Side-chain replacements in a nanobody against a BLUF domain protein

The target was a BLUF domain-containing protein from Antarcticibacterium.

Target sequence: MRYTICYVSTATAKLDKEKVSSLLKKIEESNNKNDVKGILLYSDGNFFHVMEGEKQYILELFSEIKSDRRHTNIIQIVGKEMETTAFDGFVTDIVTDENKYDSKTFQEYLEPLEGMDPKTKEVAKRMLEVFIETSN

Starting nanobody, numbered sequentially rather than by an antibody scheme: EVQLAESGGGLVEPGGSLRLSCAASGRTFSDSIMGWGRQAPGKQRELVATILPNGQIFYVDSVKGRFTISRDNAKNTVYLQMNSLKPEDTAVYYCNAFERIGDDEYESSWGQGTQVTVSS

Predicted starting complex, target first:
């Protein structure tokens, strides 16, 4: 049974771009090795994360994420069983002032969310829009 | 069913200030994601400001430093203080709520809107 969690959170300290890039790369490698699909974005001290995989694994992973000292203020937006997803793997990205207005990049983040049920999609897309189009 | 009622719009000169209010009814306000959007004539609605239940606040770049969103849980009311207003801020301003109704479910509601006109 596949399970999907979507959450937003705040990094406990602002990291420079190099440190964030290294962290995201490690997470991407680990999640791909463990058949976790989705996306993790970092923008201006905030994380947006969609992760999908085997239910028990995802629930255990999220428990570890909630205790991770590198972020706080976690708000879970989605937590539900899913039959299918549009994600092909796990990817990460850093959203910067220079690329957040790139419509191709924005559509790449939005497209996988279109596969969610209508109510879940509305909330996830709205929070992604808040994450991308607005800032702290 | 949640009801959102905006007030405080009007005509103001450039550089002026307005305070918008949005009263929420029929639900638990403190667990809601609240916000403001605006729609200028001939344009699509855009997000302006959002306040999360944990107190995090987000603004669109064009209003940062000029607009302040706040909430009063005792009155079930969210506010938008708009300072240093510009003609480009002219729009109908809509209150928005995402009410948490379950562990993994939210409902979205928008108010009827209040007109803000910035003109000399």
């Amino acid at each position: 049974m596949r399970y999907t969690i979507c959450y937003v959170s705040t990094a406990t300290a602002k990291l420079d771009k190099e440190k964030v890039s290294s962290l995201l790369k490690k997470i991407e490698e680990s999640n791909n090795k463990n058949d976790v699909k989705g996306i993790l974005l970092y923008s201006d001290g905030n994380f947006f994360h969609v992760m999908e995989g085997e239910k028990q694994y995802i629930l255990e992973l999220f428990s570890e994420i909630k205790s991770d000292r590198r972020h706080t203020n976690i708000i879970q937006i989605v937590g539900k069983e899913m039959e299918t997803t549009a994600f092909d793997g796990f990817v990460t990205d850093i959203v910067t002032d220079e690329n957040k207005y790139d419509s191709k990049t924005f559509q790449e983040y939005l497209e996988p969310l279109e596969g969610m049920d209508p109510k879940t999609k509305e909330v996830a897309k709205r929070m992604l829009e808040v994450f991308i189009e607005t800032s702290n | 069913e949640v009801q959102l009622a905006e007030s405080g719009g009007g005509l103001v000169e450039p550089g002026g200030s307005l305070r918008l209010s949005c009263a929420a009814s029929g639900r638990t306000f403190s667990d809601s994601i609240m916000g403001w959007g605006r729609q200028a004539p001939g344009k699509q609605r855009e997000l302006v400001a959002t306040i999360l239940p944990n107190g995090q606040i987000f603004y669109v770049d064009s209003v940062k430093g000029r607009f302040t969103i706040s909430r009063d849980n005792a009155k079930n009311t969210v506010y938008l203080q708009m300072n240093s207003l510009k003609p480009e801020d002219t729009a109908v301003y809509y209150c928005n709520a995402f009410e948490r109704i379950g562990d993994d479910e939210y409902e979205s509601s928008w108010g009827q809107g209040t007109q803000v006109t910035v003109s000399s």

Nothing here was measured experimentally; all structures and binding effects are computational predictions.

The first candidate carried I33Y/N54I/I57K/E105I, and given these replacements, the model expected greatly diminished binding. In the starting binder, I33 in CDR1 had grazed target M127. In CDR2, N54 had rested against target I75 and I57 had made a backbone hydrogen bond to target N136, while E105 in CDR3 had formed a salt bridge with target K119. Isoleucine cannot keep that bridge, and tyrosine needs more room at position 33. However, the candidate could not be placed reliably on the target, and no single replacement could be blamed. The starting design remained the running best.

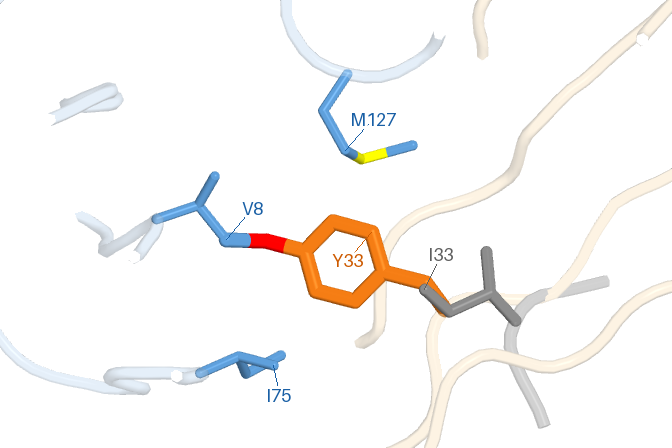
Binder I33Y beside target V8, I75 and M127, with the old side chain in gray, the new one in orange and target residues in blue. These views use one predicted model apiece and draw its polar contacts as dashes; a bond that most other predictions lack is treated as absent in the text.

The next candidate was L52F/I57L/D104N, which basically pushed predicted binding upward. Binder L52 in CDR2 had contacted target I75, whereas the larger phenylalanine also reached target V8 and M127, spanning a hydrophobic patch shared by the strands and a helix. In CDR3, D104 had leaned on target G79; the neutral asparagine lay against target Q76 and formed a backbone-to-backbone hydrogen bond with G79. Binder L57 only skimmed target S135 and N136. Fuller coverage of the patch and the new backbone pairing were both plausible contributors. This became the running best, with all three replacements carried forward.

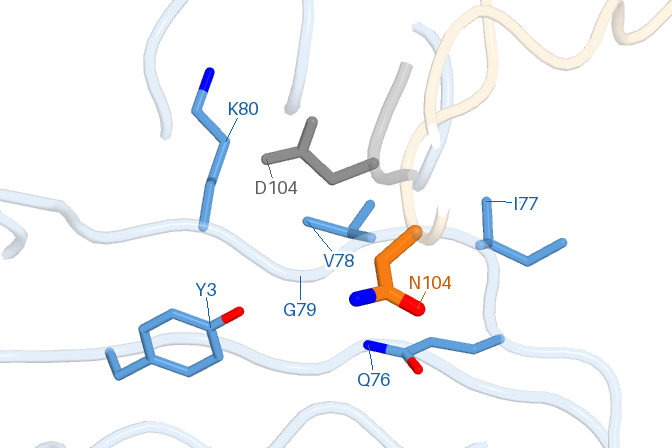
Binder D104N with target Y3, Q76, I77, V78, G79 and K80.

If T50V/Q56G/E105W were added, the prediction went, binding would probably be severely compromised. In CDR2, binder T50 had sat against target V130, and Q56 had hydrogen-bonded to target T10 while touching target N73. Binder E105 by now only brushed target I77. Valine removed a hydroxyl, glycine removed a hydrogen-bonding side chain, and tryptophan exchanged a charge for considerable bulk. No dependable complex emerged to show which mattered, and the candidate was dropped.

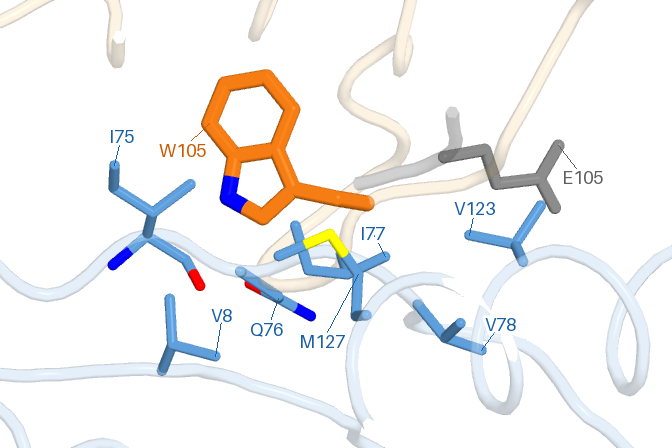
Binder E105W, laid onto the earlier design's pose, with target V8, I75 to V78, V123 and M127.

With F58G/F98W/N104D/Y106F, modelled binding weakened sharply. Three aromatic contacts changed together: binder F58 in CDR2 had covered target N46 and T134 to N136, while in CDR3, F98 had met target R126 and M127, and Y106 had met target I77 and V123. Binder position 104 also regained its negative charge. Deleting one ring and enlarging another could have left a gap in one place and crowding elsewhere, though the binding geometry was too uncertain to confirm it. The running best stood.

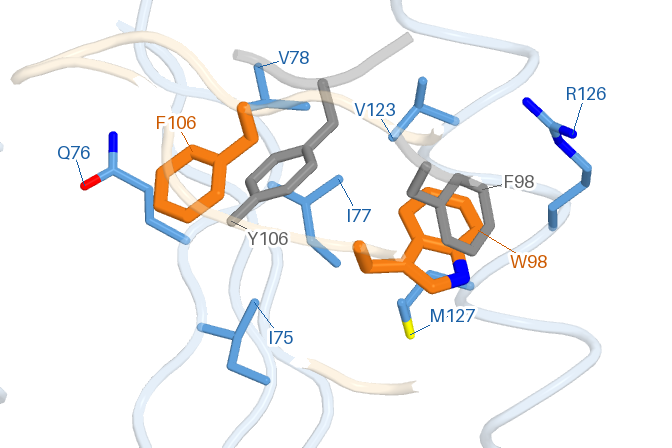
Binder F98W and Y106F with target I75 to V78, V123, R126 and M127.

T50S, the calculation suggested, might render the binder far less potent at binding the target than the running best. Serine keeps the hydroxyl of threonine and lacks only its methyl group, yet the model no longer settled on a binding mode. Since binder T50 had touched the nonpolar side chain of target V130, a reasonable inference was that the methyl completed a close fit there or helped hold CDR2 in shape. Threonine stayed.

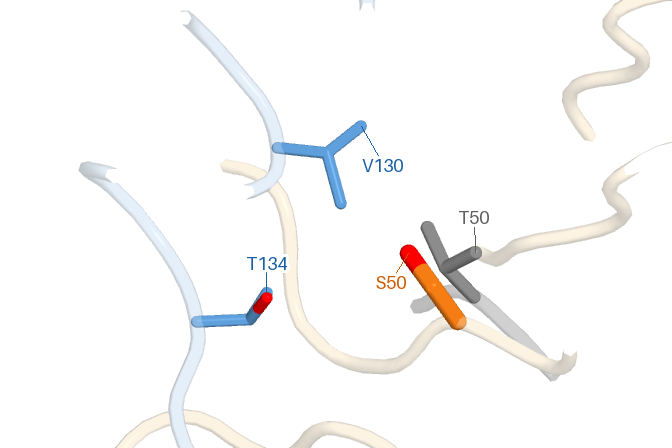
Binder T50S with target V130 and T134.

Given Q56L/F98N/N104D/E105Y, the model expected much poorer binding. Leucine at binder position 56 had no polar side chain to offer target T10, and asparagine at 98 put a small amide where a ring had lain against target R126 and M127. The other two replacements moved a negative charge one step along CDR3 and added a bulky ring. Without a trustworthy bound structure, these remained possible causes only, and none of the replacements was kept.

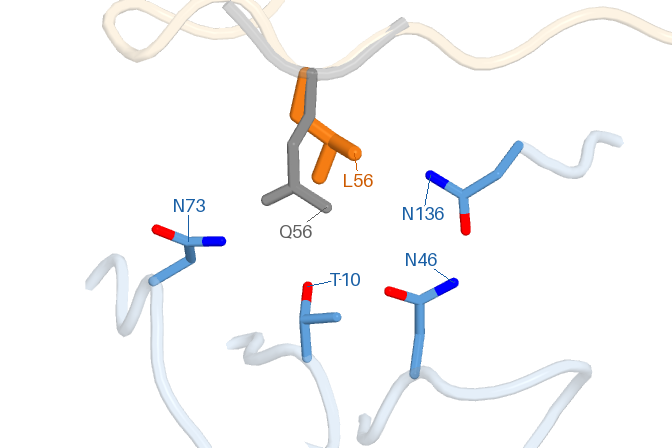
Binder Q56L, laid onto the earlier design's pose, with target T10, N46, N73 and N136.

F52V on its own basically pushed predicted binding steeply downward. The binder's phenylalanine had bridged target V8, I75 and M127, and with valine the model found no convincing placement. Valine is hydrophobic too, but it is short and branches close to the backbone, so it probably could not reach across the patch. This supported a role for L52F in the earlier gain, although it did not compare phenylalanine directly with leucine. F52 was retained.

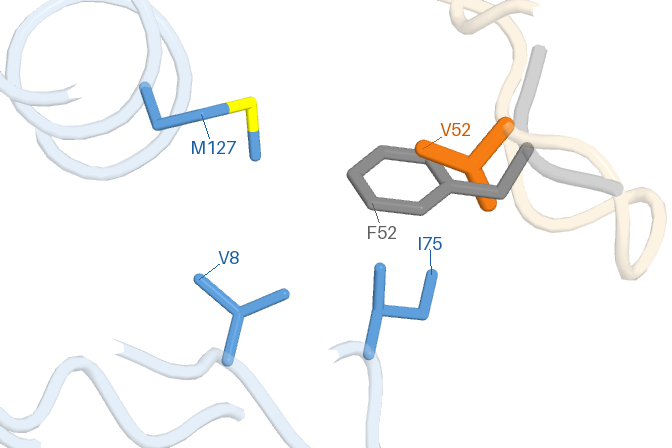
Binder F52V with target V8, I75 and M127.

If F58T were made, binding would probably be compromised, according to the model, though less drastically. The binder's ring had contacted target N46, T134, S135 and N136. Threonine still touched T134 and S135 and added a hydrogen bond to T134, but lost the other two. Elsewhere, binder Q56 gained a hydrogen bond to target N136, binder F52 lost contact with target I75, and framework R45 came near the like-charged target R126. The new hydrogen bonds apparently did not repay the lost packing and possible repulsion, so F58 stayed.

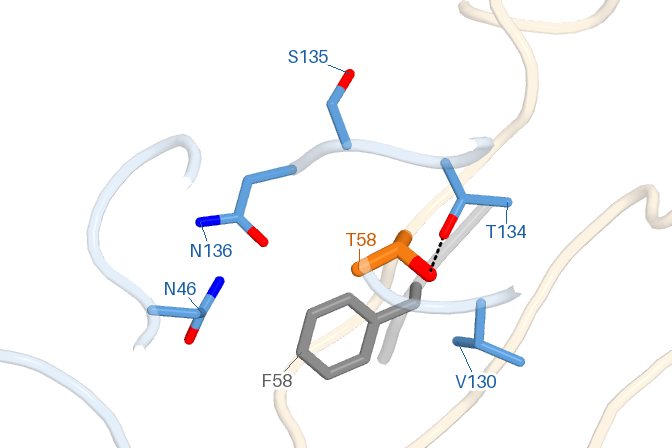
Binder F58T with target N46, V130, T134, S135 and N136.

With N54S, computed binding held roughly steady. Serine at this CDR2 position lay against target N73 just as asparagine had, suggesting that the amide was not essential. Binder I33 and Y106 both picked up contact with target I75, but those additions brought no clear benefit, and the running best was unchanged.

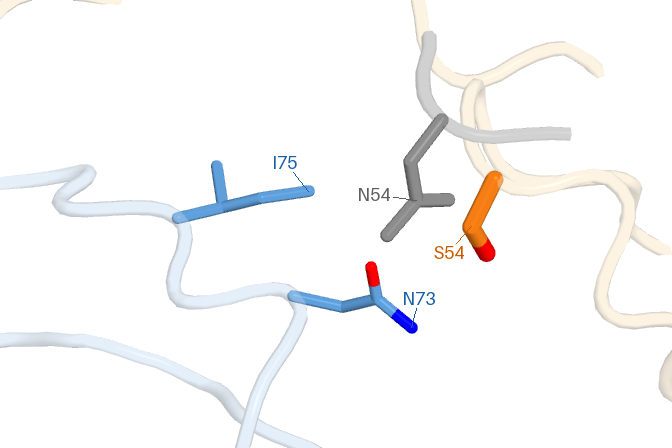
Binder N54S with target N73 and I75.

Q56R was predicted to leave the binder about as potent at binding the target as the running best. Arginine, also a hydrogen-bond donor, preserved the bond to target T10. Its contact with target N73 disappeared, as did the one between binder I33 and target M127. The site seemed to tolerate extra length and a positive charge when the hydrogen bond survived, but the replacement was not adopted.

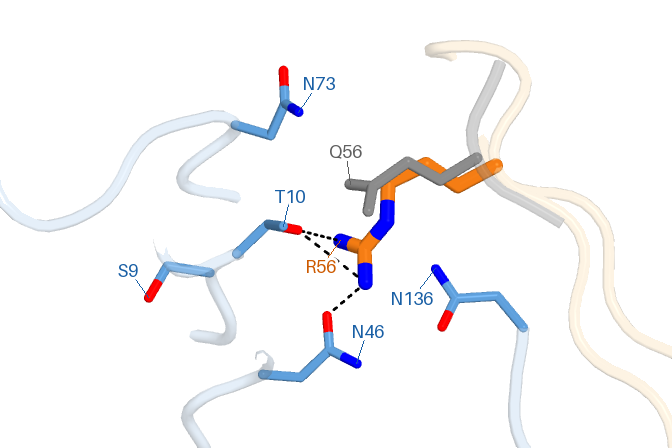
Binder Q56R with target S9, T10, N46, N73 and N136.

Given L57F, the model expected diminished binding. Binder L57 had made only glancing contact with target S135 and N136 at the end of the chain, and phenylalanine merely grazed N136. The larger ring gained no packing, but such a small change in contacts did not really explain the loss. Leucine remained.

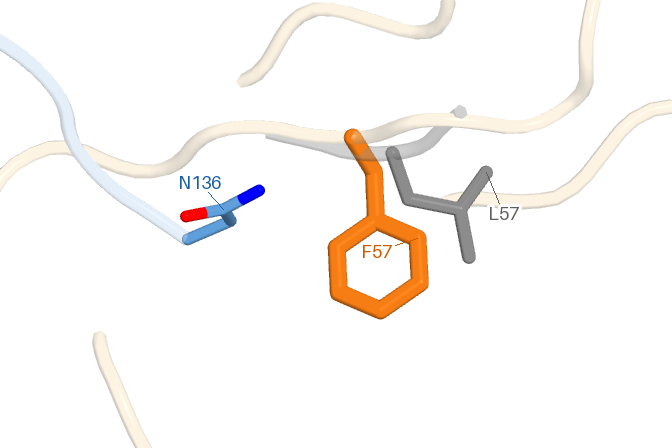
Binder L57F with target N136.

L57Y/F58E/F98I/Y106F basically drove predicted binding far downward. This candidate put a ring at binder position 57, exchanged the broad contact surface of F58 for a carboxylate, and altered two CDR3 residues that had touched the target helix at V123, R126 and M127. Its position on the target could not be established. The earlier single replacements made positions 57 and 58 reasonable suspects, but the result could not be divided among the four changes. The running best was kept.

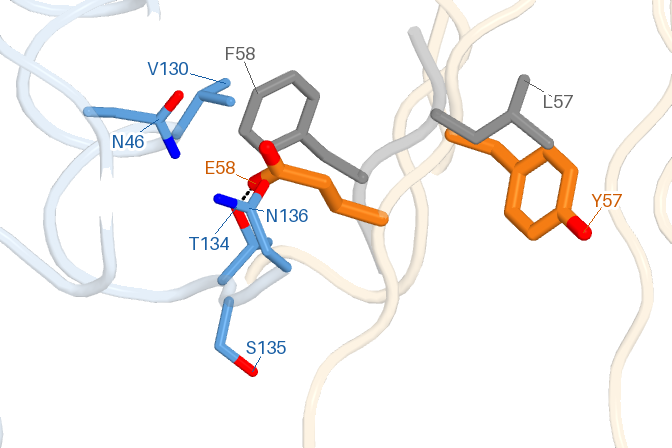
Binder F58E and L57Y with target N46, V130, T134, S135 and N136.

If F98I were made alone, the model indicated, binding would probably be improved. Isoleucine in CDR3 contacted target R126 and M127, as phenylalanine had, so the contact partners did not explain the gain. A compact aliphatic group may simply have fitted better against the methionine and the nonpolar stem of the arginine. This became the running best. The same replacement had been part of the preceding candidate, which showed how a poor combination can hide a useful change.

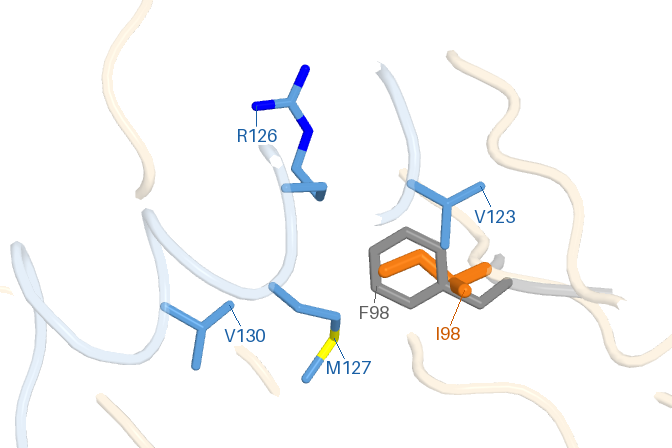
Binder F98I with target V123, R126, M127 and V130.

With Q56N/E99Y/I101V/G102S, predicted binding improved. In the running best, binder Q56 had been only loosely touching target T10, N46 and N136, and the shorter asparagine restored a hydrogen bond to T10. CDR3 positions 99, 101 and 102 had no persistent target contact before or after. Nearby, however, binder Y106 gained contact with target Q76 and a backbone-to-backbone hydrogen bond with target I77. The loop replacements may have helped CDR3 line up along that strand, but their effect could not be separated from that of Q56N. All four were carried forward.

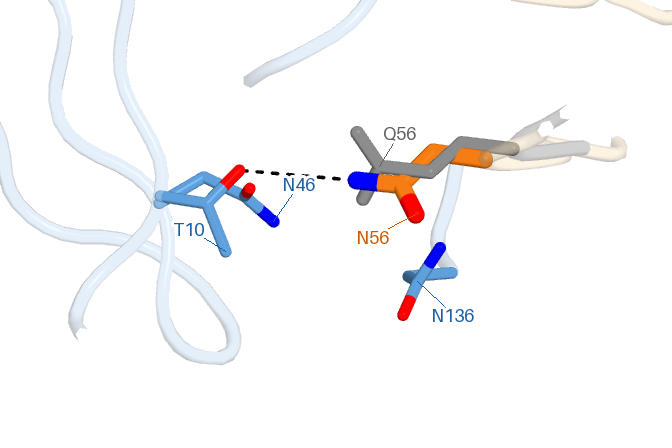
Binder Q56N with target T10, N46 and N136.

N54V, by the model's estimate, might leave the binder about equally potent at binding the target. Binder N54 had rested on target N73, and valine made only faint contact with it. Together with the serine result, this suggested that position 54 contributed little and could accept a small side chain whether polar or not. Asparagine stayed.

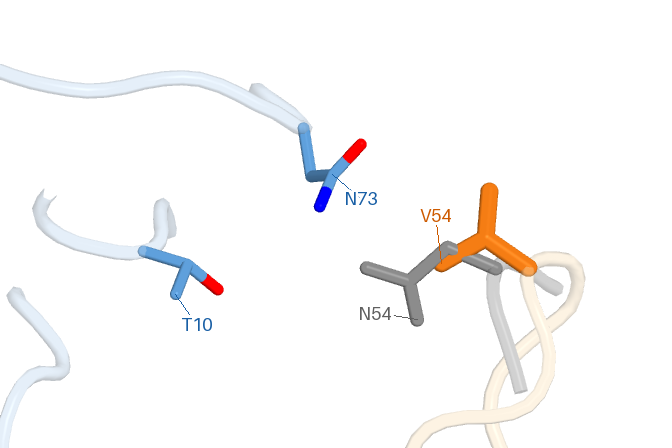
Binder N54V with target T10 and N73.

Given T50G, the model expected binding to be greatly diminished. Glycine removed the whole binder side chain that had met target V130, and no reliable complex was obtained. As with serine, a gap at a close-fitting spot was a plausible cause, perhaps compounded here by a more flexible backbone. The running best did not change.

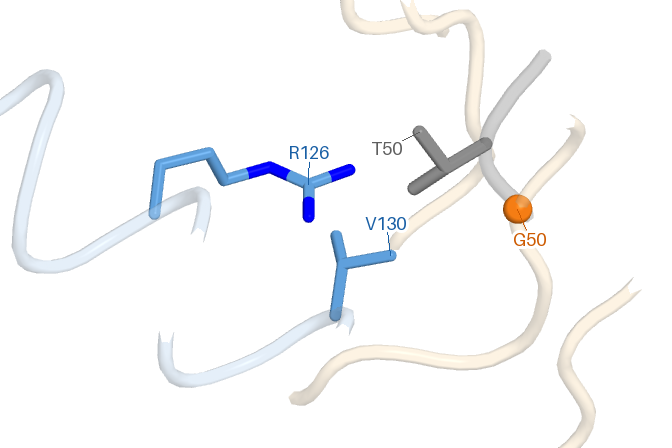
Binder T50G with target R126 and V130.

T50M/N54Y/I98Y/Y106F basically sent computed binding a long way down. Larger side chains replaced binder T50 against target V130, N54 against target N73, and I98 against target V123, R126 and M127. Binder Y106, which had run along target I75 to I77, lost its hydroxyl, although its backbone hydrogen bond did not directly require that group. Crowding was a plausible explanation, but the modelled arrangement was too doubtful to check it, and the candidate was set aside.

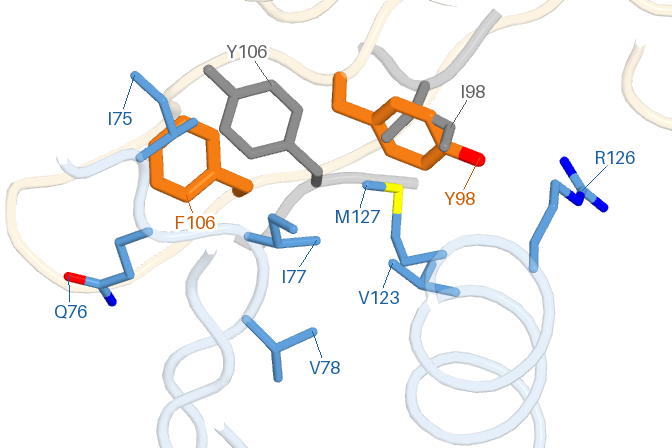
Binder Y106F and I98Y with target I75 to V78, V123, R126 and M127.

The best design overall carried L52F/Q56N/I57L/F98I/E99Y/I101V/G102S/D104N. It was predicted to bind far better than the starting nanobody, and its interface was modelled with confidence.

Final sequence: EVQLAESGGGLVEPGGSLRLSCAASGRTFSDSIMGWGRQAPGKQRELVATIFPNGNLFYVDSVKGRFTISRDNAKNTVYLQMNSLKPEDTAVYYCNAIYRVSDNEYESSWGQGTQVTVSS

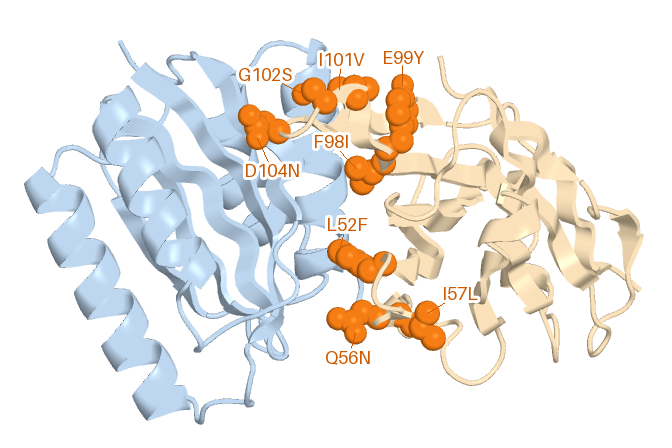
The whole final complex, with the target in pale blue, the binder in pale orange and side chains that differ from the start as orange spheres.

Against this target, the predictions favored well-fitted hydrophobic coverage of I75 and the helix face bearing V123, M127 and V130. On the binder, that meant phenylalanine at 52, threonine at 50, isoleucine in preference to phenylalanine at 98, and a ring at 58 reaching target N46 and the end of the chain. Position 56 suited a side chain able to hydrogen-bond to target T10, while position 54 tolerated serine and valine.

Around that core, the favored design paired backbones, binder Y59 with target S135, N104 with target G79 and Y106 with target I77. Binder E107 formed a salt bridge with target K119, and the framework joined in, with L47 against target E129 and V130, W110 at target E122 and R126, and D61 and K64 hydrogen-bonded to target Y101 and S135, respectively. None of these binder positions was tested alone.

The predictions argued against shrinking binder T50 or F52, trading F58 for a small polar residue, and putting phenylalanine at 57. Larger rings at 98 and Y106F appeared only in unfavorable combinations, so they called for caution, with their individual effects unresolved.